A tryptophan stood out at the site considered here, its broad indole ring offering a surface for nonpolar side chains to pack against. It belonged to a hemerythrin-like metal-binding protein from Terriglobia, the target of a 90-residue minibinder.

The target sequence, possibly one domain of the protein, was: MTDMPLFKWTKAHAVFVNEVDAQHQNLFRMADELHRAILGGADTARTLELLKALIAAAEDHFTYEERLMRASEYAAYPWHKQQHDTVRKRAAQFVPRIESGEGEAAILLLEFLSGWLKDHTSLTDRMLGAHLRNYYRLRSLAS

The starting binder sequence was: DDEKLSEEEIEEIKKEFKKIIKQMKKEAKKEIKKADDPAEKKKIIKKAKQELDDFEDAFIDLMEEPEDGEIFVKEFKKLVESVEEELVEN

The predicted pose of the binder on its target:
Amino acid sequence: MTDMPLFKWTKAHAVFVNEVDAQHQNLFRMADELHRAILGGADTARTLELLKALIAAAEDHFTYEERLMRASEYAAYPWHKQQHDTVRKRAAQFVPRIESGEGEAAILLLEFLSGWLKDHTSLTDRMLGAHLRNYYRLRSLAS
Amino acid sequence: DDEKLSEEEIEEIKKEFKKIIKQMKKEAKKEIKKADDPAEKKKIIKKAKQELDDFEDAFIDLMEEPEDGEIFVKEFKKLVESVEEELVEN
Repeated sequence: MTDMPLFKWTKAHAVFVNEVDAQHQNLFRMADELHRAILGGADTARTLELLKALIAAAEDHFTYEERLMRASEYAAYPWHKQQHDTVRKRAAQFVPRIESGEGEAAILLLEFLSGWLKDHTSLTDRMLGAHLRNYYRLRSLAS
Repeated sequence: DDEKLSEEEIEEIKKEFKKIIKQMKKEAKKEIKKADDPAEKKKIIKKAKQELDDFEDAFIDLMEEPEDGEIFVKEFKKLVESVEEELVEN
């Protein structure tokens, strides 16, 4: 049986800004770990542990990108932040449902995260990456 | 150019662009429909147009990197313009 990972970072997800790509790789890894734990029958306590770690890592990543966007005066910052805020809102809604024992809540949140990560890293973050590379290049030339 | 895009990557970007623009239109229409006050509707439309323009600008920056990116940009500028006209007229 072929194992088809739901969360696998590949070169197609690269935005070619080293720290951003590293954080994306870590988020995909953590999401994959959570997904495999759920498929392997992890109990609620283990599932919440992995999920809360993933949410914390995502928040650090969002904050990092948002700082870069503001510092570089990225024109699409409000729209890009809105995409991050959608995830923040979903996590806030789903964690209490999982804590209360709602059986499908964890997999529903994972399905949302899977689609979001794929879409976000394919264009949204590639656009930010292009902006940041250009921003750093111009500052290097000005120096 | 250390980030040259393949034809497959460009085609995927086109697909995602269209998906995002459609989502932005849908969300803007939903916000317009919720507003009771014409002044609120006007503010929502202005914000939506600005977001579409900013998104387009960031997209153009990305598409300037591949050799033939200009060809793709014309198609997507027309799509953004069409969505903006639709929001203003409604």

All structures and outcomes were computed rather than measured, with each edit's effect inferred from how the modelled interface scored.

The target's tryptophan, Trp79, lay in a helix with Pro78 and Gln82, just after a loop bearing Tyr74, Ala75 and Ala76. A second helical stretch supplied Asp119, Leu123, Arg126, Met127, Ala130 and Arg133. The binder faced this surface with its first two helices. Each variant was built from and compared with the reference, meaning the best design so far, initially the starting sequence.

## Variant 1: D2P, L5Y, A58E

The combination of D2P, L5Y and A58E scored far below the reference and yielded no reliable pose. The binder's Asp2 and Leu5, in its N-terminal loop, had only grazed the target, whereas Ala58 in helix 2 had packed against the target's Tyr74 and Met127. Glutamate may have been too large and polar for that spot, but the three effects could not be separated.

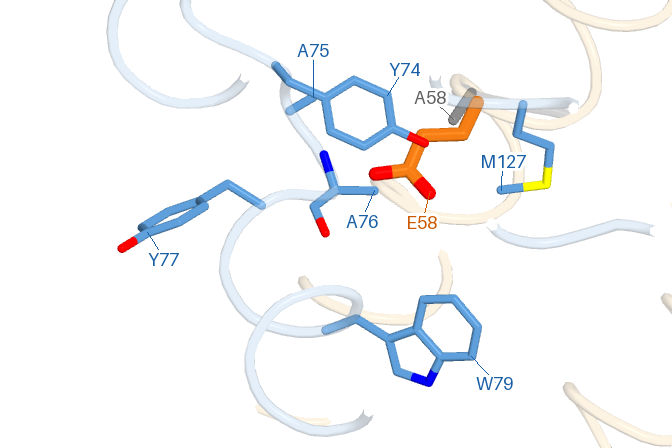
A58E laid onto the earlier pose, with the old side chain gray, the new one orange and target residues, including Tyr74 and Met127, blue. Here and below, any dashes link polar atoms that lie close in one sampled model; the text goes by what most predictions agree on, which may be fewer bonds.

## Variant 2: E51D, F55L, A58E

Together, E51D, F55L and A58E were strongly disfavored by the calculation, and the binder could not be placed with confidence. Its Glu51 had only brushed the target's Gln82, but its Phe55 had packed on both Trp79 and Met127 of the target. Shrinking that aromatic side chain while adding charge a turn away plausibly disrupted the nonpolar face of helix 2.

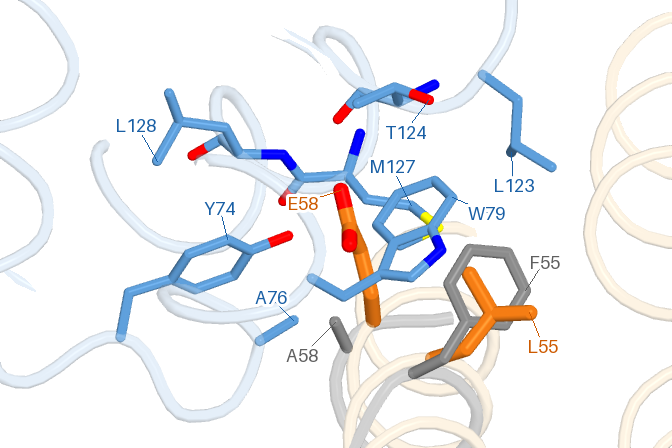
A58E and F55L laid onto the earlier pose, near the target's Tyr74, Trp79 and Met127.

## Variant 3: D2P, F55L

Pairing D2P with F55L was predicted to weaken binding greatly, again with no dependable pose. Leucine is hydrophobic but lacks the reach and flat face of phenylalanine, so it may have failed to span the target's Trp79 and Met127. A contribution from the proline could not be excluded.

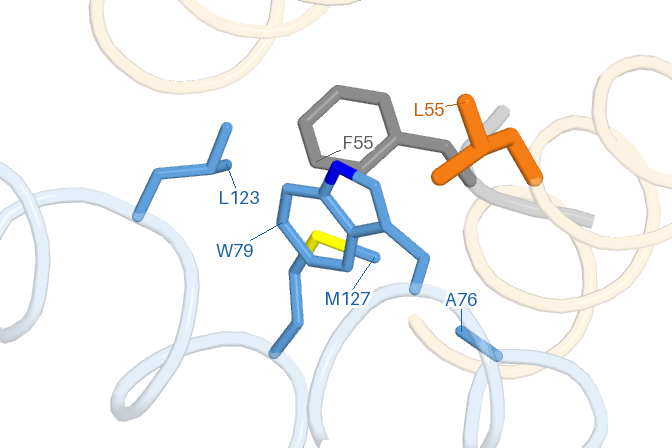
F55L beside the target's Trp79, Leu123 and Met127.

## Variant 4: D2P, M24Q

With D2P and M24Q, the design scored far below the reference, and its placement was uncertain. The binder's Met24, in helix 1, had rested on the target's Trp79. Glutamine is similar in length but ends in a polar amide, probably a poorer partner for the indole, although this edit was not tested alone.

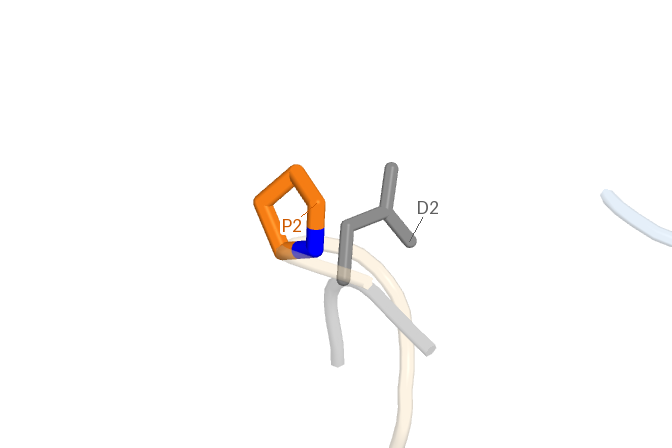
D2P, with no target residue close enough to be drawn.

## Variant 5: L5K, E16D, K19M

The edits L5K, E16D and K19M were heavily disfavored, leaving no trustworthy model of the complex. In helix 1, the binder's Lys19 had formed a salt bridge with the target's Asp119, which neutral methionine could not replace. The binder's Glu16 had packed on the target's Leu123 while lying near the like-charged Asp119. Aspartate kept that charge with less packing surface, so either helix edit could have been costly.

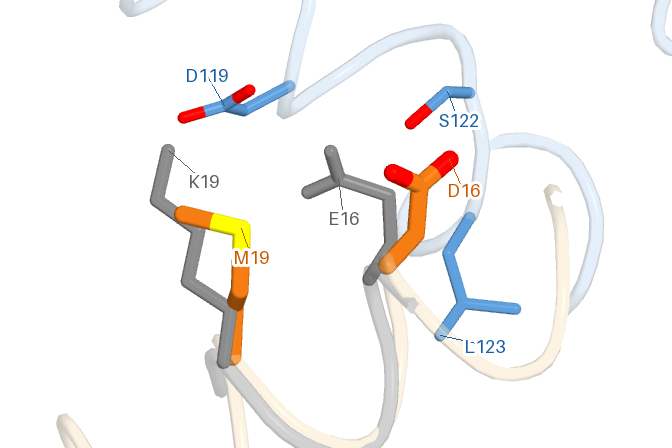
E16D and K19M laid onto the earlier pose, near the target's Asp119, Ser122 and Leu123.

## Variant 6: E3D, E51R, D54E

E3D, E51R and D54E jointly scored far below the reference, with no convincing pose. The binder's Glu3 had packed on the target's Phe16, and its Asp54 on the target's Ala75. These edits shortened one acid, lengthened another and reversed the charge at binder position 51, but the earlier contacts did not reveal which mattered. The starting design remained the reference.

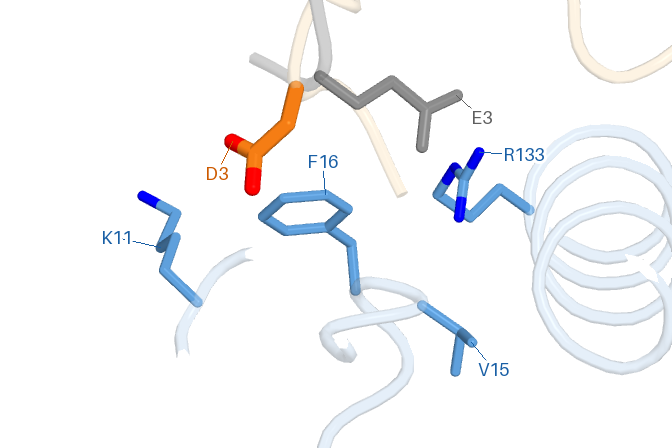
E3D laid onto the earlier pose, near the target's Phe16 and Arg133.

## Variant 7: D54G, L62Y

Introducing D54G and L62Y was predicted to strengthen binding. In helix 2, the binder's Leu62 had packed on the target's Arg126, Met127 and Ala130. Tyrosine kept those contacts, reached Leu123 as well and hydrogen-bonded to Arg126, its ring and polar tip suiting this mixed surface. The binder's Gly54 only skimmed the target's Ala75 and Ala76.

Elsewhere, the binder's Glu16 no longer sat close to the target's Asp119, and its Phe17 stopped packing on Leu123. The tyrosine offered an attractive explanation, but neither edit was isolated. Both were carried forward in the new reference.

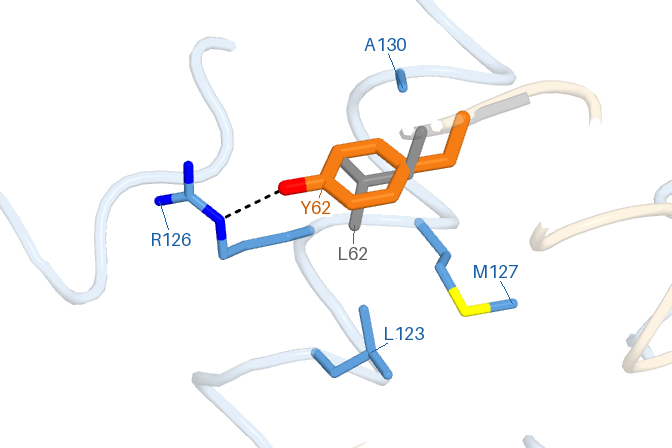
L62Y among the target's Leu123, Arg126, Met127 and Ala130.

## Variant 8: L5Y, F59M

The variant carrying L5Y and F59M scored below the reference. Binder position 5 had no steady contact with either side chain. In helix 2, Phe59 had packed on the target's Leu123 and Met127, whereas methionine merely grazed Met127. The binder's Phe17 gained packing on both residues, but its Lys19 lost the salt bridge to the target's Asp119. A flexible chain seemed a poor substitute for the ring, though L5Y may have shared the blame.

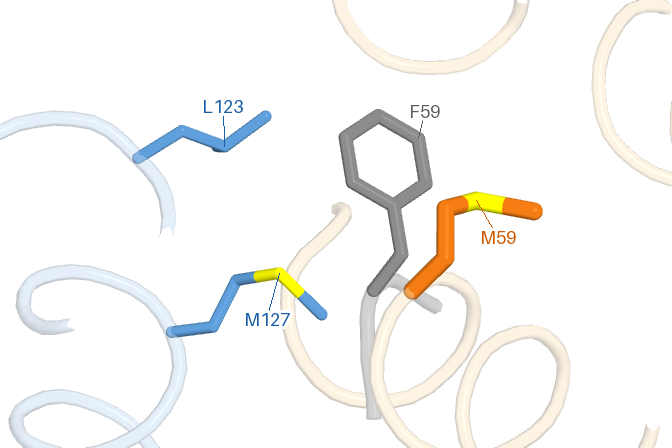
F59M beside the target's Leu123 and Met127.

## Variant 9: E65D

On its own, E65D was disfavored by the calculation. Neither acid at this position in helix 2 held a steady contact with the target, so the contacts did not explain the result. Aspartate's shorter reach or lower helix propensity may have played a part.

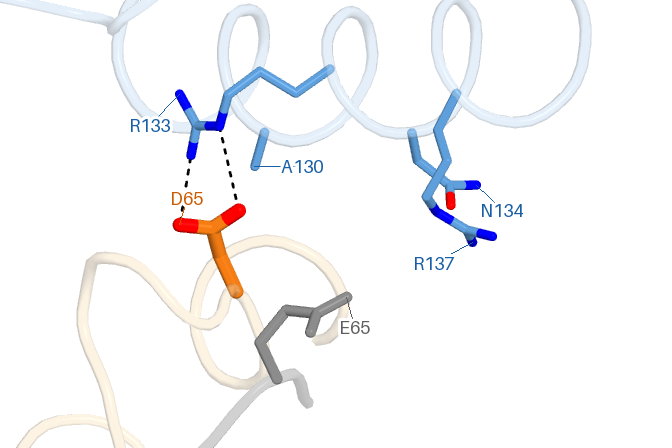
E65D near the target's Ala130 and Arg133.

## Variant 10: D2P

The single edit D2P scored above the reference. The binder's Asp2 had lacked a steady contact, while proline packed on the target's Phe16 and Arg133, although the hydrogen bond from the binder's Tyr62 to the target's Arg126 disappeared. Proline removes a charge and restricts the backbone, which may have helped the loop settle. Its earlier appearances, with other edits and in another background, had thus been a poor guide to its effect. D2P was retained in the new reference.

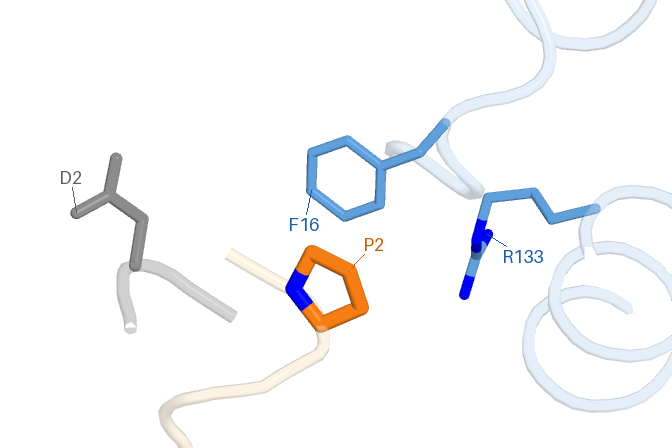
D2P beside the target's Phe16 and Arg133, with the old binder laid onto the new pose.

## Variant 11: E16R, E65D

Combining E16R with E65D was predicted to weaken binding. In this reference, the binder's Glu16 again lay near the target's Asp119, packed on Ser122 and Leu123, and hydrogen-bonded to the Leu123 backbone. Arginine removed the like-charge pairing, kept the Leu123 packing and hydrogen-bonded to Ser122 and the Asp119 backbone.

However, the binder's Glu65 had by now regained packing on the target's Ala130 and a salt bridge to Arg133, and aspartate kept neither. The binder's Lys19 salt bridge and Pro2 contacts also vanished. Since E65D had already been disfavored alone, the arginine's own effect remained uncertain.

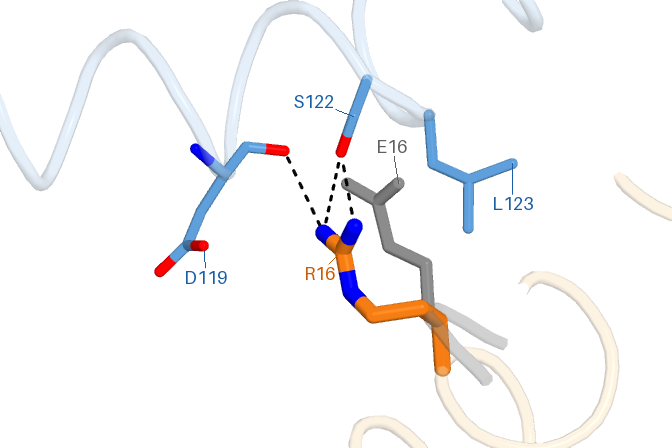
E16R beside the target's Asp119, Ser122 and Leu123.

## Variant 12: F55L, F59M

The double edit F55L and F59M scored below the reference. The binder's Leu55 kept the target's Trp79 but lost Met127, while Met59 kept Met127 but lost Leu123. Each phenylalanine had therefore linked two target residues where its replacement reached only one. New packing by the binder's Ile13 and Phe17 apparently did not compensate, and both its Lys19 and Glu65 lost their salt bridges.

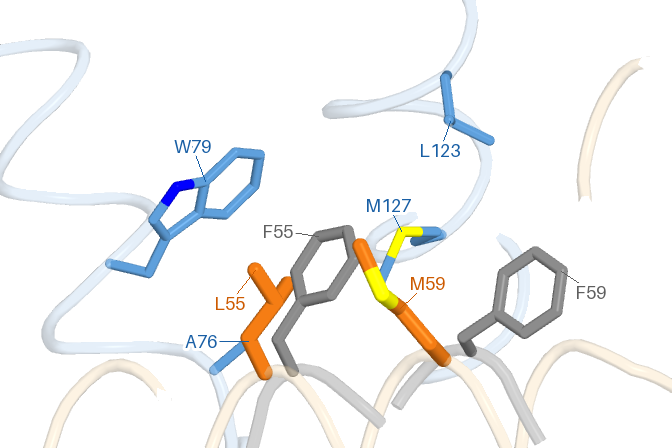
F55L and F59M near the target's Trp79, Leu123 and Met127.

## Variant 13: M24Q, A58E

When M24Q accompanied A58E, predicted binding weakened sharply. The binder's Gln24 made only glancing contact with the target's Trp79, Gln82 and Gln83, where methionine had packed on the indole. The binder's Glu58 kept alanine's contact with the target's Tyr74, added Ala75 and Ala76, and hydrogen-bonded to the Ala75 backbone. Meanwhile the target's Arg133 lost its contacts with both Pro2 and Glu65 of the binder.

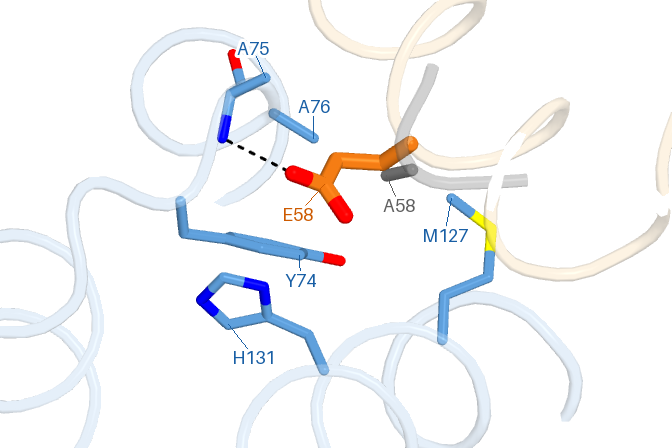
A58E beside the target's Tyr74, Ala75 and Ala76.

## Variant 14: A58E

A58E alone was disfavored by the calculation. Glutamate made the same added contacts with the target's loop, and the salt bridge between the binder's Glu65 and the target's Arg133 again broke. The larger side chain may have nudged helix 2 out of position, so that extra local contacts came at a net cost. The drop was smaller than in variant 13, implying that M24Q had added a penalty of its own there.

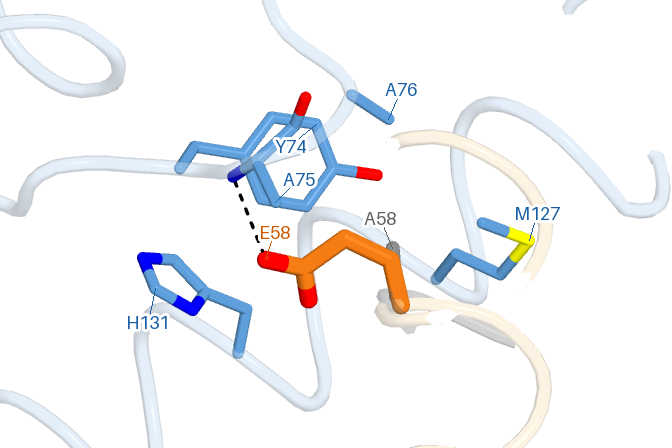
A58E near the target's Tyr74, Ala75, Ala76 and Met127.

## Variant 15: F17M

The helix 1 edit F17M scored below the reference. Both side chains only brushed the target's Leu123, so direct contact explained little. The binder's Glu51 gained packing on the target's Trp79, and its Pro2 left the target's Phe16 and Arg133. The phenylalanine may have helped to hold the binder's own helices in place.

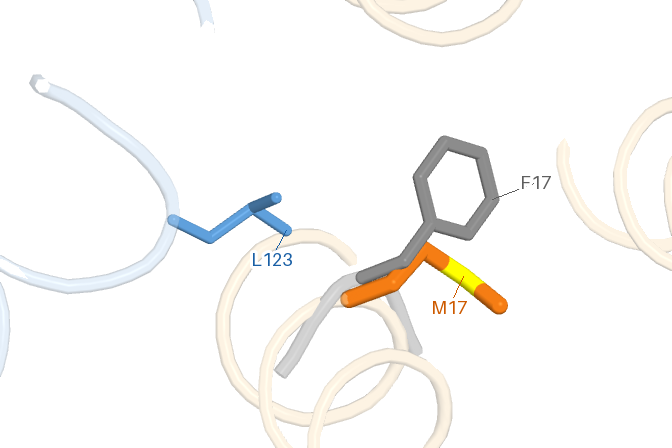
F17M near the target's Leu123.

## Variant 16: L5Y

Tested singly, L5Y was predicted to weaken binding. The binder's Leu5 had lightly touched the target's Arg126, and tyrosine found no steady partner. The binder's Tyr62 recovered its hydrogen bond to Arg126, but Pro2 lost its packing. The bulkier residue perhaps rearranged the N-terminal loop without offering anything in return.

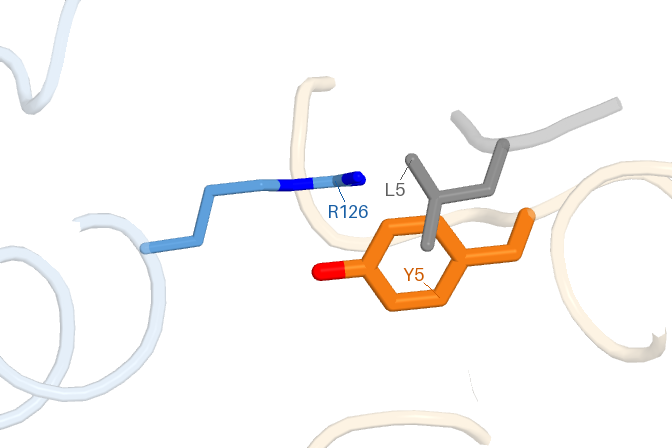
L5Y near the target's Arg126.

## Variant 17: D1S, E51K, N90Q

The set D1S, E51K and N90Q was favored by the calculation. In helix 2, the binder's Glu51 had packed on the target's Pro78. Lysine kept that contact, added Trp79 and hydrogen-bonded to Gln82, as suited a long hydrocarbon chain ending in a hydrogen-bond donor.

Neither new terminal residue made steady contact, so E51K was the likeliest contributor, though it was not isolated. The binder's Pro2 lost its packing here too, suggesting that those contacts were dispensable. All three edits passed into the new reference.

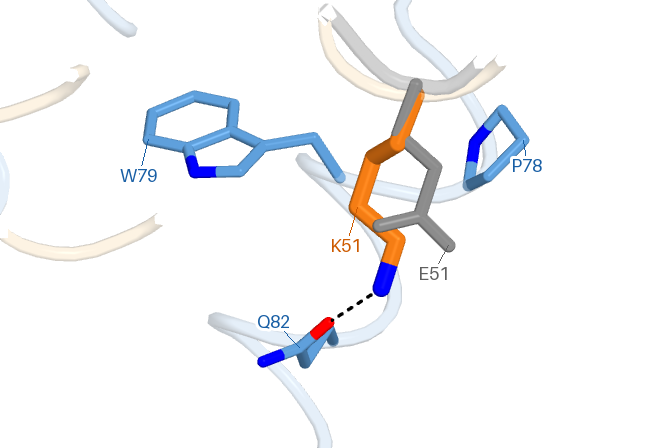
E51K beside the target's Pro78, Trp79 and Gln82.

## Variant 18: L52I, P66L

With L52I and P66L, the design scored about level with the reference. Binder position 52, in helix 2, and position 66, in the following loop, had no steady target contact before or after, consistent with the small effect. Neither edit was kept.

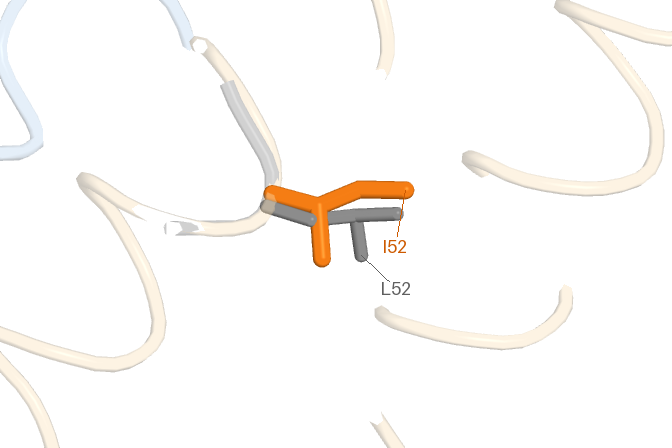
L52I, with no target residue close enough to be drawn.

## Variant 19: K19R, M24Q, A58E

K19R, M24Q and A58E together scored far below the reference, and no reliable pose emerged. Arginine retained the charge with which the binder's Lys19 had paired with the target's Asp119. The other two edits again put polar groups where the binder had packed on the target's Trp79 and Tyr74. That pair had already been strongly disfavored, so little could be concluded about K19R.

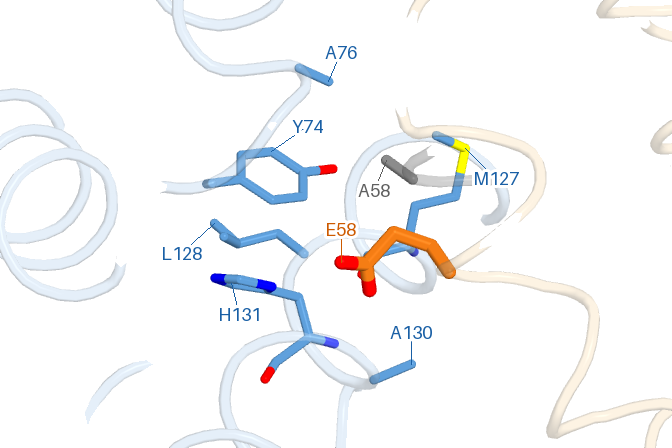
A58E laid onto the earlier pose, near the target's Tyr74, Ala76 and Met127.

## The resulting design

The best design was variant 17, carrying D1S, D2P, E51K, D54G, L62Y and N90Q. It scored far above the starting binder, and its interface was predicted with confidence.

Its sequence was: SPEKLSEEEIEEIKKEFKKIIKQMKKEAKKEIKKADDPAEKKKIIKKAKQKLDGFEDAFIDYMEEPEDGEIFVKEFKKLVESVEEELVEQ

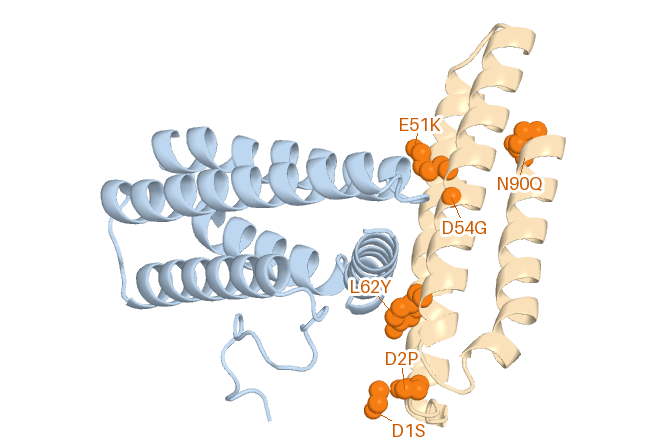
The final complex, with the target pale blue, the binder pale orange and the side chains that differ from the start shown as orange spheres.

The predictions favored a nonpolar center built around the target's Trp79, Leu123 and Met127. Binder positions 20 and 24 supplied isoleucine and methionine against the tryptophan, while phenylalanines at 55 and 59 linked Met127 to Trp79 and Leu123, respectively. A small alanine at 58 suited the target's Tyr74. The favored designs also carried tyrosine at 62, across the target's Leu123, Arg126, Met127 and Ala130, and the best had lysine at 51, along Pro78 and Trp79 to Gln82. Both arrived with other edits, so their individual benefits remained inferences.

Around this center, the modelled interface used long polar side chains. The binder's Lys19 paired with the target's Asp119, its Glu65 with Arg133, its Glu27 with Gln82 and its Glu16 with the Leu123 backbone. The calculation favored proline at binder position 2, and it disfavored glutamate at 58, aspartate at 65, methionine at 17 and tyrosine at 5. Combined edits also argued against a polar residue at 24 and against giving up the aromatic rings at 55 and 59.